Recognition of a Geminocystaceae metal-binding protein by a minibinder

The target was a metal-binding protein from Geminocystaceae, possibly a single domain of it. Its site combined a largely hydrophobic group of strands with neighbouring loops and a helical stretch near the C terminus.

Target sequence: MKKEKLFICKSCQISVNQEILEGKSGGYYLHQNLIKNAENSSIEIVKSGCLWTCNQPCAVSFLASNKYTYHFVNIPPLDEKYHQALLEFGELYADSENGYILPAKVPEILQEKLLVRIPAVDTYK

Starting minibinder, 90 residues: NNDDYSADDKIFAKEAKKLAKDYVKKKDPNAKVSDKGMAALFVDLDGDRYALAAMRYKDDDGNTVAFSLTYRKDDDGEWVQIGEHAEILN

Co-folded model of the target and the binder:
Amino acid sequence: MKKEKLFICKSCQISVNQEILEGKSGGYYLHQNLIKNAENSSIEIVKSGCLWTCNQPCAVSFLASNKYTYHFVNIPPLDEKYHQALLEFGELYADSENGYILPAKVPEILQEKLLVRIPAVDTYK
Amino acid sequence: NNDDYSADDKIFAKEAKKLAKDYVKKKDPNAKVSDKGMAALFVDLDGDRYALAAMRYKDDDGNTVAFSLTYRKDDDGEWVQIGEHAEILN
């Protein structure tokens, strides 16, 4: 059973200039669009509270207890290219033992969206 | 509203970002740091709660540095810094 998770900031705006669309947040749409296409995904897609980068909507984090954490920002929640790129990265992340992904392997459109990469917390035991 | 976070978590998220910014400025007074390049994240692992404060900044040589501080909540409920990480992104 895979324990890798993609956390979607549920309260993130559609964009810096648009808070909602048809009464729903950017995080709502991003989550809905991801789970719609995730029937065979190796990662669990989870709604999360604020990830404290709300000024760069939408924000998402790939996280697993013994793996690097990847925090991406400025994800357009209604753009299918990003939905597919996130799911593709998720498969790479799930397959990686320590969560490290070579920069060149990160889907191209996500490379500039990566805010930070953080070592697994068990690194400091 | 963040249903997943306690009041303590929310307070620490703000403090952790400030601590990370101050830490970078102390090490590199000329670092270019902005709130847009900062994040705070929480992790539960094996019964312990951790907080990660992370940021990007430009160093004196123009390198983009990804920096993070890692904290663990001790038995008294205090956040204790247990680690730091920096890497150059290009």
């Amino acid at each position: 059973m895979k324990k890798e998770k993609l956390f979607i900031c549920k309260s993130c705006q559609i964009s810096v200039n648009q808070e909602i669309l048809e009464g729903k947040s950017g995080g709502y749409y991003l989550h809905q669009n991801l789970i719609k296409n995730a029937e065979n995904s190796s990662i669990e897609i989870v709604k999360s509270g604020c990830l404290w980068t709300c000024n760069q909507p939408c924000a998402v984090s790939f996280l697993a207890s013994n793996k690097y954490t990847y925090h991406f920002v400025n994800i357009p929640p209604l753009d299918e290219k990003y939905h597919q790129a996130l799911l593709e990265f998720g498969e790479l992340y799930a397959d990686s033992e320590n969560g490290y992904i070579l920069p060149a392997k990160v889907p191209e459109i996500l490379q500039e969206k990566l805010l930070v990469r953080i070592p697994a917390v068990d690194t400091y035991k | 509203n963040n249903d997943d976070y306690s009041a303590d978590d929310k307070i620490f998220a703000k403090e952790a970002k400030k601590l990370a910014k101050d830490y970078v400025k102390k090490k590199d007074p000329n670092a270019k740091v902005s709130d847009k390049g900062m994040a705070a994240l929480f992790v539960d692992l094996d019964g312990d709660r951790y907080a990660l404060a992370a940021m990007r900044y430009k160093d004196d040589d123009g390198n983009t540095v990804a920096f993070s501080l890692t904290y663990r909540k001790d038995d008294d409920g205090e956040w204790v810094q247990i680690g730091e990480h920096a890497e150059i992104l290009n």

The binder's strands lay against target Leu63, His71, Val116 and Ile118 and extended to target Pro119, Val121 and Tyr124. Its N-terminal loop, helix and first strand gathered around the target loop bearing Trp52. All structures and effects on binding were computed, and none was measured.

Each trial altered the incumbent, the best design up to that point, and its substitutions were carried forward only where stated. Target residues are labelled as such; all others belong to the binder.

Trial 1. The substitutions p.Ala13Glu, p.Asp44Leu and p.Ser68Val were made together. Ala13 in the helix had rested on target Trp52, Asp44 in the first strand had grazed target Ser65, and Ser68 in the third strand had met target Ile118. The set was worth a look because it impaired predicted binding. Val68 reached target Val116 as well as Ile118, but Glu13 scarcely met the tryptophan and Leu44 had no stable partner. The binder shifted, and Tyr5 and Lys17 lost hydrogen bonds to the target loop, which may have outweighed the added packing.

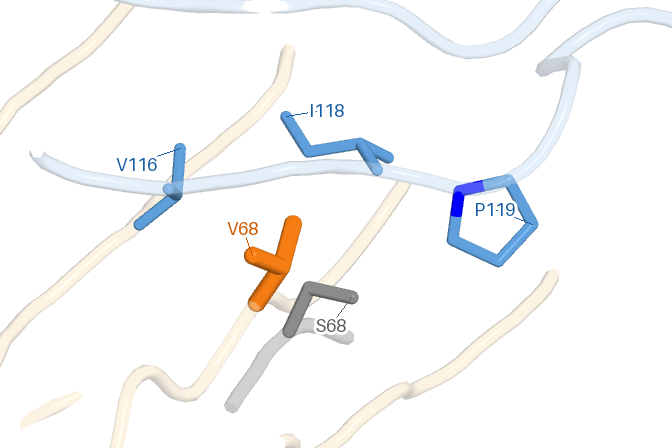
The p.Ser68Val site, with the old side chain in gray, the new one in orange, and target Val116, Ile118 and Pro119 in blue. Each close-up shows one of several predicted models, with close polar atoms joined by dashes; the text goes by what most predictions agree on, which may be fewer bonds.

Trial 2. In the fourth strand, p.His85Thr replaced a histidine lying against target Pro119. Of note, computed binding went down. Threonine kept the proline contact, but Leu45 parted from target Val121 and Ala54 from target Ile118. A side chain branching close to the backbone may have changed how the sheet sat.

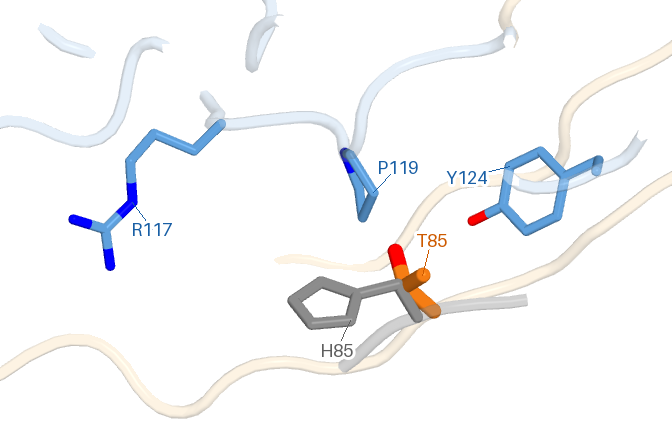
The p.His85Thr site with target Arg117, Pro119 and Tyr124.

Trial 3. In the same strand, p.Ile82His replaced an isoleucine that leaned on target Tyr124. Once it was in the sequence, predicted affinity was about the same. Histidine still met the tyrosine and added a hydrogen bond to the backbone of target Val121. Such a bond competes with water, so it may merely have offset the loss of hydrophobic surface.

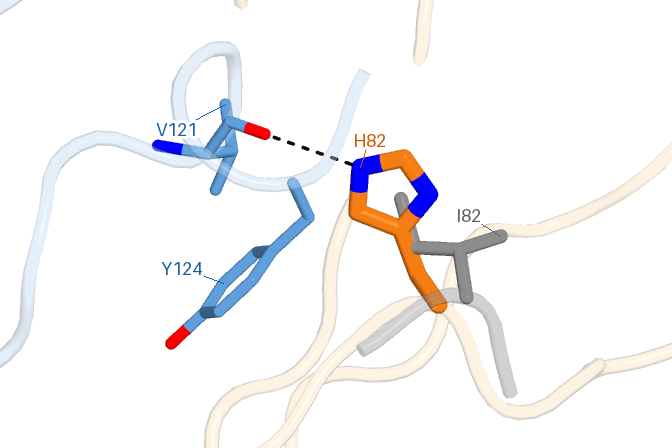
The p.Ile82His site with target Val121 and Tyr124.

Trial 4. This trial combined p.Asp44Asn, p.Leu52Met and p.Ala54Glu. Asp44 had brushed target Ser65; in the second strand, Leu52 had touched target Ile118, and Ala54 target Val116 and Ile118. The combination seemed to diminish modelled affinity greatly. No reliable arrangement of the complex emerged. A carboxylate facing hydrophobic side chains was a plausible cause, although it was not tested alone.

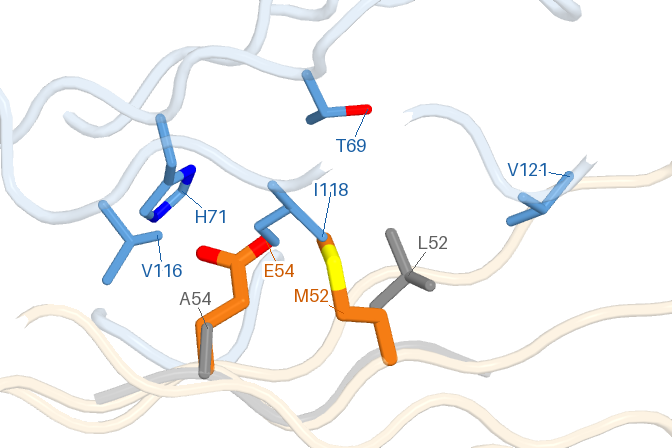
The p.Ala54Glu and p.Leu52Met sites, with the variant laid onto the earlier pose, beside target Thr69, His71, Val116, Ile118 and Val121.

Trial 5. The substitution p.Gln81Lys changed a fourth-strand residue that had no lasting contact with the target. It merited a look because it hardly moved predicted binding. Lysine found no partner either, and its charge was probably too distant to matter.

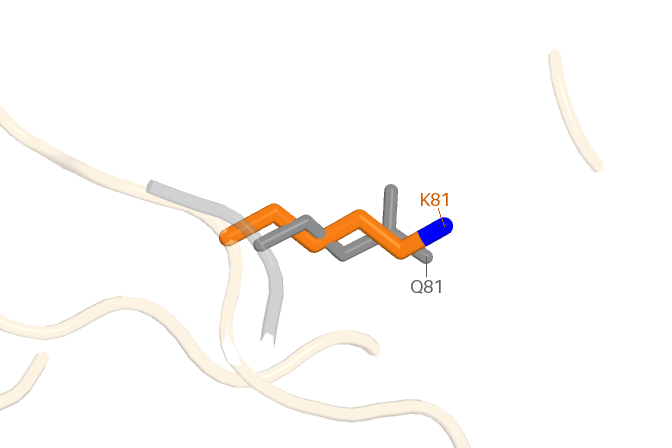
The p.Gln81Lys site, with no target residue near enough to be drawn.

Trial 6. With p.His85Ala, the ring lying against target Pro119 was removed. Here, computed binding essentially stayed put. Alanine still touched the proline, and Asp4 gained a salt bridge to target Lys10. The ring thus appeared dispensable, suggesting that threonine's earlier cost came from its own shape or hydroxyl group.

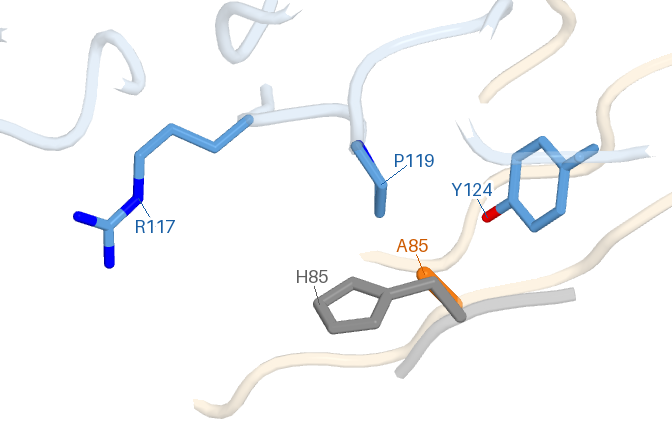
The p.His85Ala site with target Arg117, Pro119 and Tyr124.

Trial 7. The substitutions p.Ala13Met, p.Leu45Tyr and p.Ser68Trp came together. Ala13 had touched target Trp52, Leu45 in the first strand target Ser65 and Val121, and Ser68 target Ile118. Once they were in place, expected affinity was far lower. The binder could not be positioned with confidence. Every new side chain was larger, so crowding was a reasonable inference, with no single culprit identifiable.

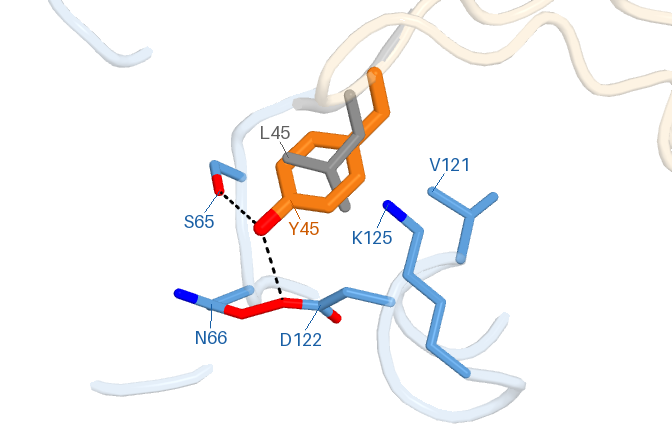
The p.Leu45Tyr site with target Ser65, Asn66, Val121, Asp122 and Lys125.

Trial 8. In the second strand, p.Leu52Val shortened a side chain that bore on target Ile118. It seemed to enhance predicted affinity, and the variant became the incumbent. Valine kept that contact and Asp4 formed a salt bridge to target Lys10, although Leu45 and Ala54 lost some packing. The same bridge had brought no clear benefit in trial 6, so valine's compactness and preference for strands offered a likelier explanation.

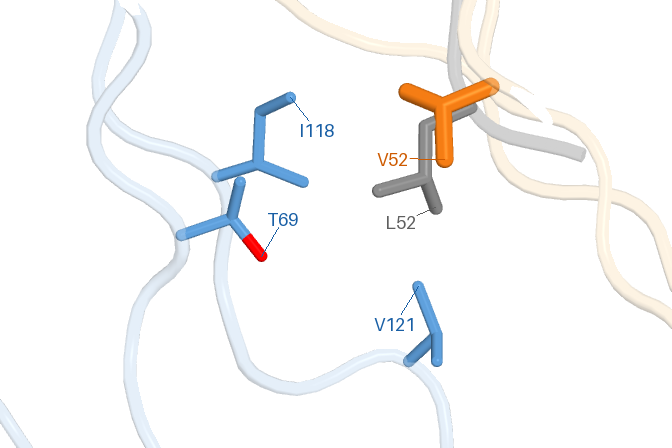
The p.Leu52Val site with target Thr69, Ile118 and Val121.

Trial 9. The substitution p.Gly37Asn gave a side chain to a loop residue that had only skimmed target Gln56 and Leu115. It deserved attention because it improved modelled binding, and it was carried forward. Asparagine settled against target Leu115, and Ala39 against target His71. The Met38 backbone gained a hydrogen bond to target Thr53, and the Ala40 backbone to that of target Leu51. Replacing a flexible glycine may have steadied the entry to the first strand.

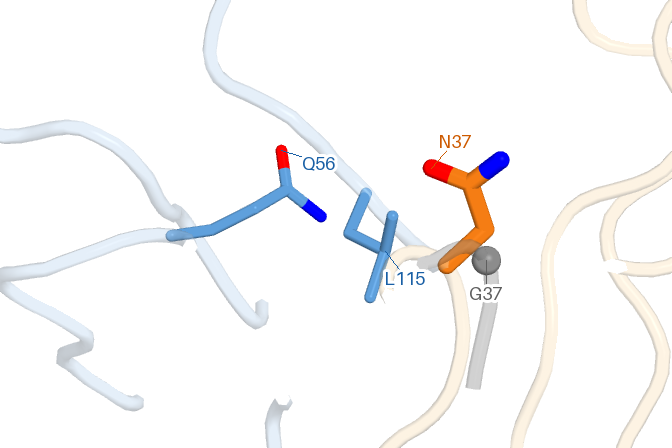
The p.Gly37Asn site with target Gln56 and Leu115.

Trial 10. This trial joined p.Asn2Phe, p.Tyr5Asp and p.Glu84Asn. In the N-terminal loop, Asn2 had grazed target Lys10, Gly49 and Cys50, while Tyr5 had covered target Gly49, Cys50 and Trp52 and hydrogen-bonded to the cysteine's backbone. Glu84 in the fourth strand had brushed target Tyr124. For this set, predicted binding went down. Neither Phe2 nor Asp5 held a contact, Asn84 remained marginal, and Ala40 lost its backbone bond to target Leu51. Removing the tyrosine ring was the likeliest cause, though not an isolated one.

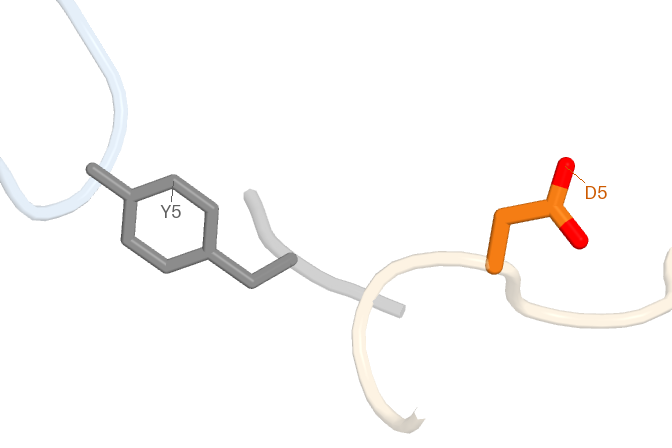
The p.Tyr5Asp site, with the old binder laid onto the new pose and no target residue near enough to be drawn.

Trial 11. The substitution p.His85Thr was made in the current incumbent, where histidine still lay against target Pro119. Once it was in the sequence, computed affinity was much lower. Threonine retained that contact and hydrogen-bonded to target Tyr124, but the contacts gained by Met38, Ala39 and Ala40 in trial 9 disappeared. A local gain had apparently come at the expense of the fit across the sheet.

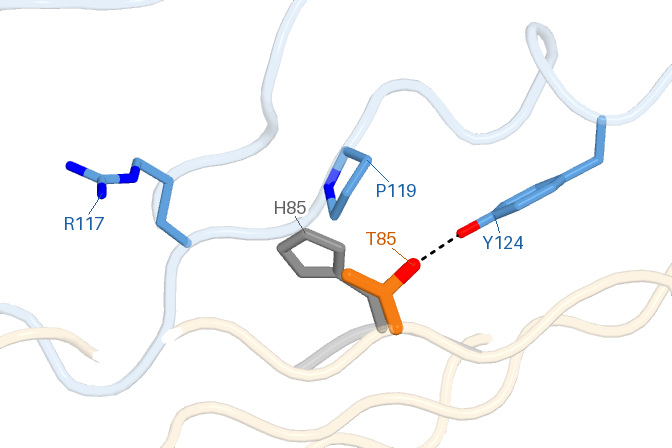
The p.His85Thr site beside target Arg117, Pro119 and Tyr124.

Trial 12. The substitutions p.Ala39Pro, p.Leu41Ile and p.Ser68Tyr were combined. In the first strand, Ala39 had touched target His71, and Leu41 had lightly met target Leu51, Ser61, His71 and Ile118; Ser68 had rested on target Ile118. The set seemed to diminish predicted affinity sharply. Yet Pro39 spread across target Thr53, His71, Leu115 and Val116, Ile41 met target His71, and Tyr68 lay along target Val116 to Pro119. Meanwhile Asp4, Lys17 and Met38 lost hydrogen bonds to the target's Trp52 loop. Proline's backbone constraint or tyrosine's bulk may have disturbed that fit.

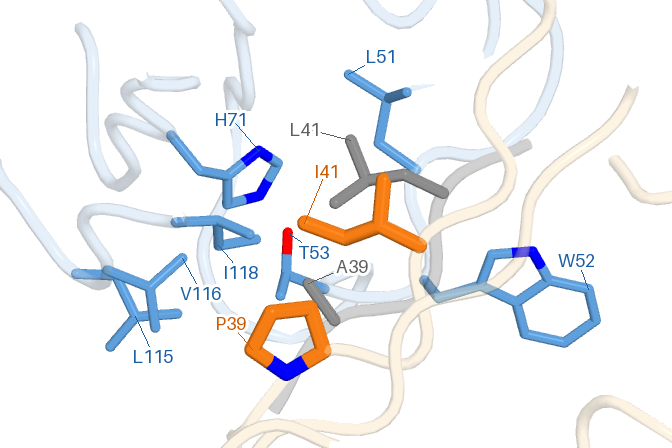
The p.Ala39Pro and p.Leu41Ile sites with target Leu51, Trp52, Thr53, His71, Leu115, Val116 and Ile118.

Trial 13. This trial comprised p.Ala39Glu, p.Leu45Gln and p.Arg56Lys. Ala39 had met target His71, and Leu45 target Ser65 and Asp122. Arg56 in the second strand had lain on target Leu115 and hydrogen-bonded to the backbone of target Leu114. The set was of interest because it impaired modelled binding. Lys56 preserved arginine's contacts, Gln45 touched target Ser65 and Val121, and Glu39 met target Trp52 and His71. Tyr5, however, lost its hold on target Cys50, perhaps because glutamate intruded beside that loop.

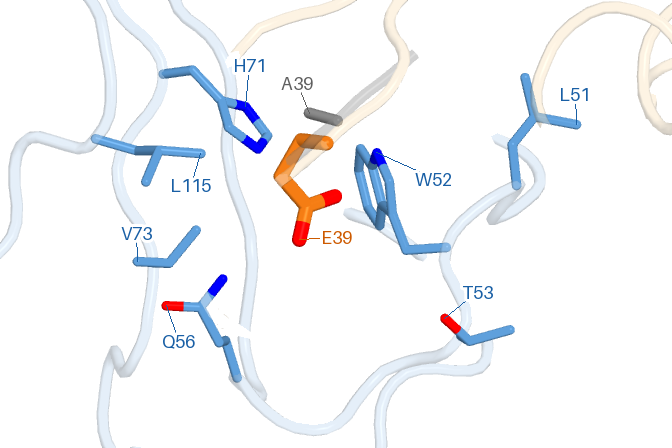
The p.Ala39Glu site with nearby target residues including Trp52, Thr53 and His71.

Trial 14. In the fourth strand, p.Gly83Lys replaced a glycine in faint contact with target Tyr124. In this case, expected binding went down. Lysine hydrogen-bonded to the backbone of target Ala120, and contacts around the tyrosine were rearranged, while Met38 and Ala40 lost their backbone bonds to the target. As in trial 11, a new bond at this edge appeared to compromise the opposite one.

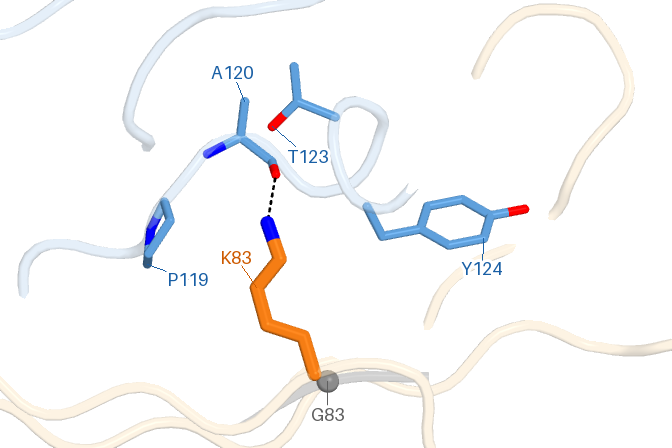
The p.Gly83Lys site with target Pro119, Ala120, Thr123 and Tyr124.

Trial 15. The substitutions p.Asp3Asn, p.Met38Phe and p.Ala54Gly were made together. Asp3 in the N-terminal loop had lacked a stable partner, the Met38 backbone had bonded to target Thr53, and Ala54 had touched target Val116 and Ile118. Once they were in the sequence, predicted affinity was far higher, and all were carried forward. Asn3 lay against target Phe7 and Ser48, hydrogen-bonded to that serine, and paired backbone to backbone with target Lys47 and Gly49. Asn1 bonded to target Glu44 and Lys47, and Asn2 rested on that lysine. Phe38 kept the backbone bond and met target Trp52, whereas Gly54 scarcely reached the target. The strand-like pairing and aromatic packing probably outweighed the hydrogen bonds lost by Asp4 and Lys17, but the contributions could not be separated.

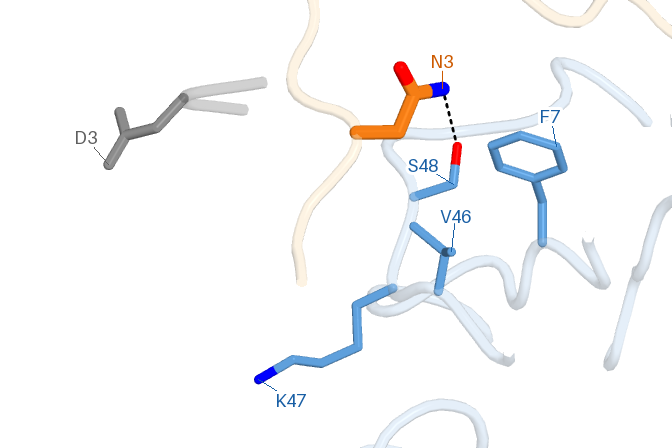
The p.Asp3Asn site, with the old binder laid onto the new pose, beside target Phe7, Val46, Lys47 and Ser48.

Trial 16. The substitution p.Asn37Gln lengthened a loop residue that by now only brushed target Gln56 and Leu115. It seemed to leave computed affinity largely intact. Glutamine made the same faint contacts; Phe38 lost its bond to target Thr53, while Arg56 gained one to the backbone of target Leu115. Having a side chain here may have mattered more than its exact length.

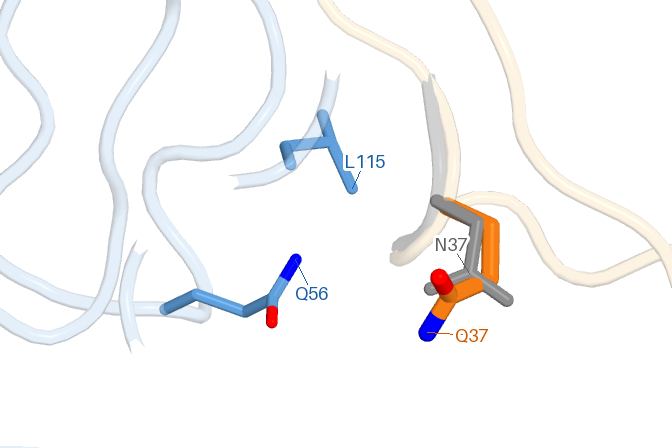
The p.Asn37Gln site with target Gln56 and Leu115.

Trial 17. In the C-terminal loop, p.Leu89Asp replaced a leucine that skimmed target Leu114, Leu115 and Arg117. It was worth a look because it left predicted binding about where it had been. Aspartate made no lasting contact, even with the arginine. The position was probably peripheral enough for the charge to remain in water.

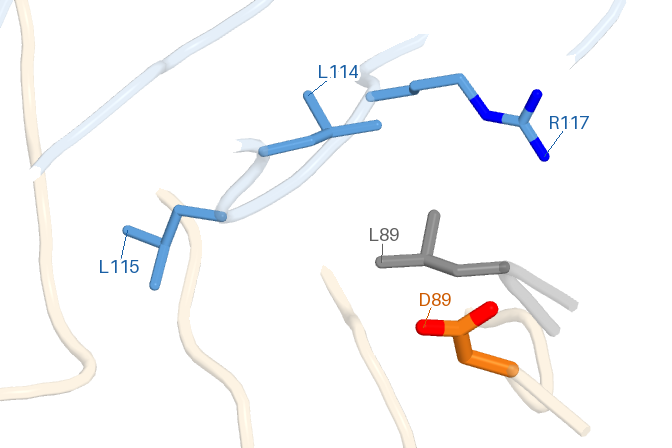
The p.Leu89Asp site with target Leu114, Leu115 and Arg117.

Trial 18. In the N-terminal loop, p.Asn2His replaced the asparagine resting on target Lys47. Of note, modelled binding went down steeply. Histidine merely grazed target Lys10, Asn1 lost its bonds to target Glu44 and Lys47, and Asn3 left target Phe7. The ring apparently did not fit the paired segment and dislodged its neighbours.

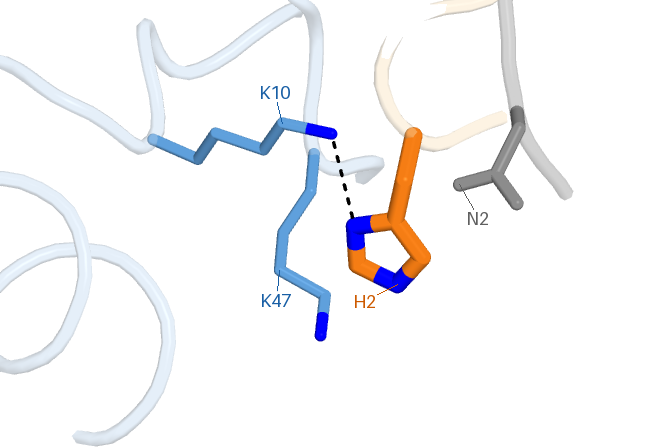
The p.Asn2His site, with the old binder laid onto the new pose, beside target Lys10 and Lys47.

Trial 19. The substitution p.Phe38Tyr added a hydroxyl to a residue whose ring met target Trp52 and whose backbone bonded to target Thr53. Once it was in place, predicted affinity was far lower. Tyrosine kept both interactions, although Lys36 parted from target Cys54 and Val52 from target Thr69. Burial of the hydroxyl may have been costly, but the contacts did not explain so large an effect.

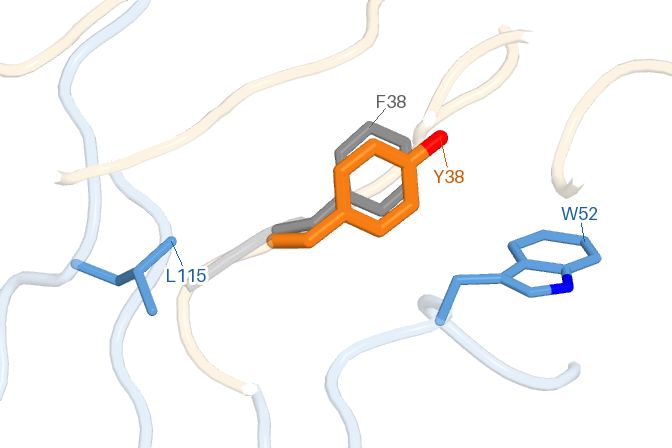
The p.Phe38Tyr site with target Trp52 and Leu115.

The best design overall was that of trial 15, carrying p.Asp3Asn, p.Gly37Asn, p.Met38Phe, p.Leu52Val and p.Ala54Gly. It was predicted to bind far better than the starting design, and its interface was modelled with confidence.

Final sequence: NNNDYSADDKIFAKEAKKLAKDYVKKKDPNAKVSDKNFAALFVDLDGDRYAVAGMRYKDDDGNTVAFSLTYRKDDDGEWVQIGEHAEILN

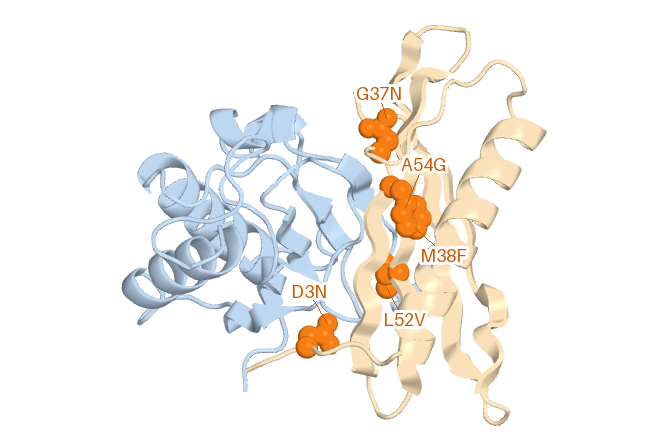
The whole final complex, with the target in pale blue, the binder in pale orange and the side chains that differ from the start as orange spheres.

The predictions favored a binder that followed the target backbone from Lys47 to Thr53. Asparagines at positions 1 to 3 lay along the start of that stretch, Tyr5 and Phe38 set aromatic rings against target Trp52, and the backbones of Phe38 and Ala40 supplied hydrogen bonds. Asparagine was preferred to glycine at position 37, where glutamine served about equally. Opposite target Ile118, the favored surface was compact, consisting of Val52, Gly54 and Ser68, although only the valine was tested alone. Leu41, Val43 and Leu45 provided further hydrophobic packing, while Arg56 bonded to the backbone of target Leu114 and Glu87 formed a salt bridge with target Arg117.

The predictions tolerated the single substitutions at positions 81, 82 and 89, and alanine at 85. They disfavored histidine at 2, tyrosine at 38, lysine at 83 and threonine at 85. Combined substitutions argued, less certainly, against removing Tyr5, enlarging residues 13 or 68, or introducing proline at 39 or glutamate at 39 or 54. Added contacts elsewhere generally did not repay a loosened fit around the target's Trp52 loop.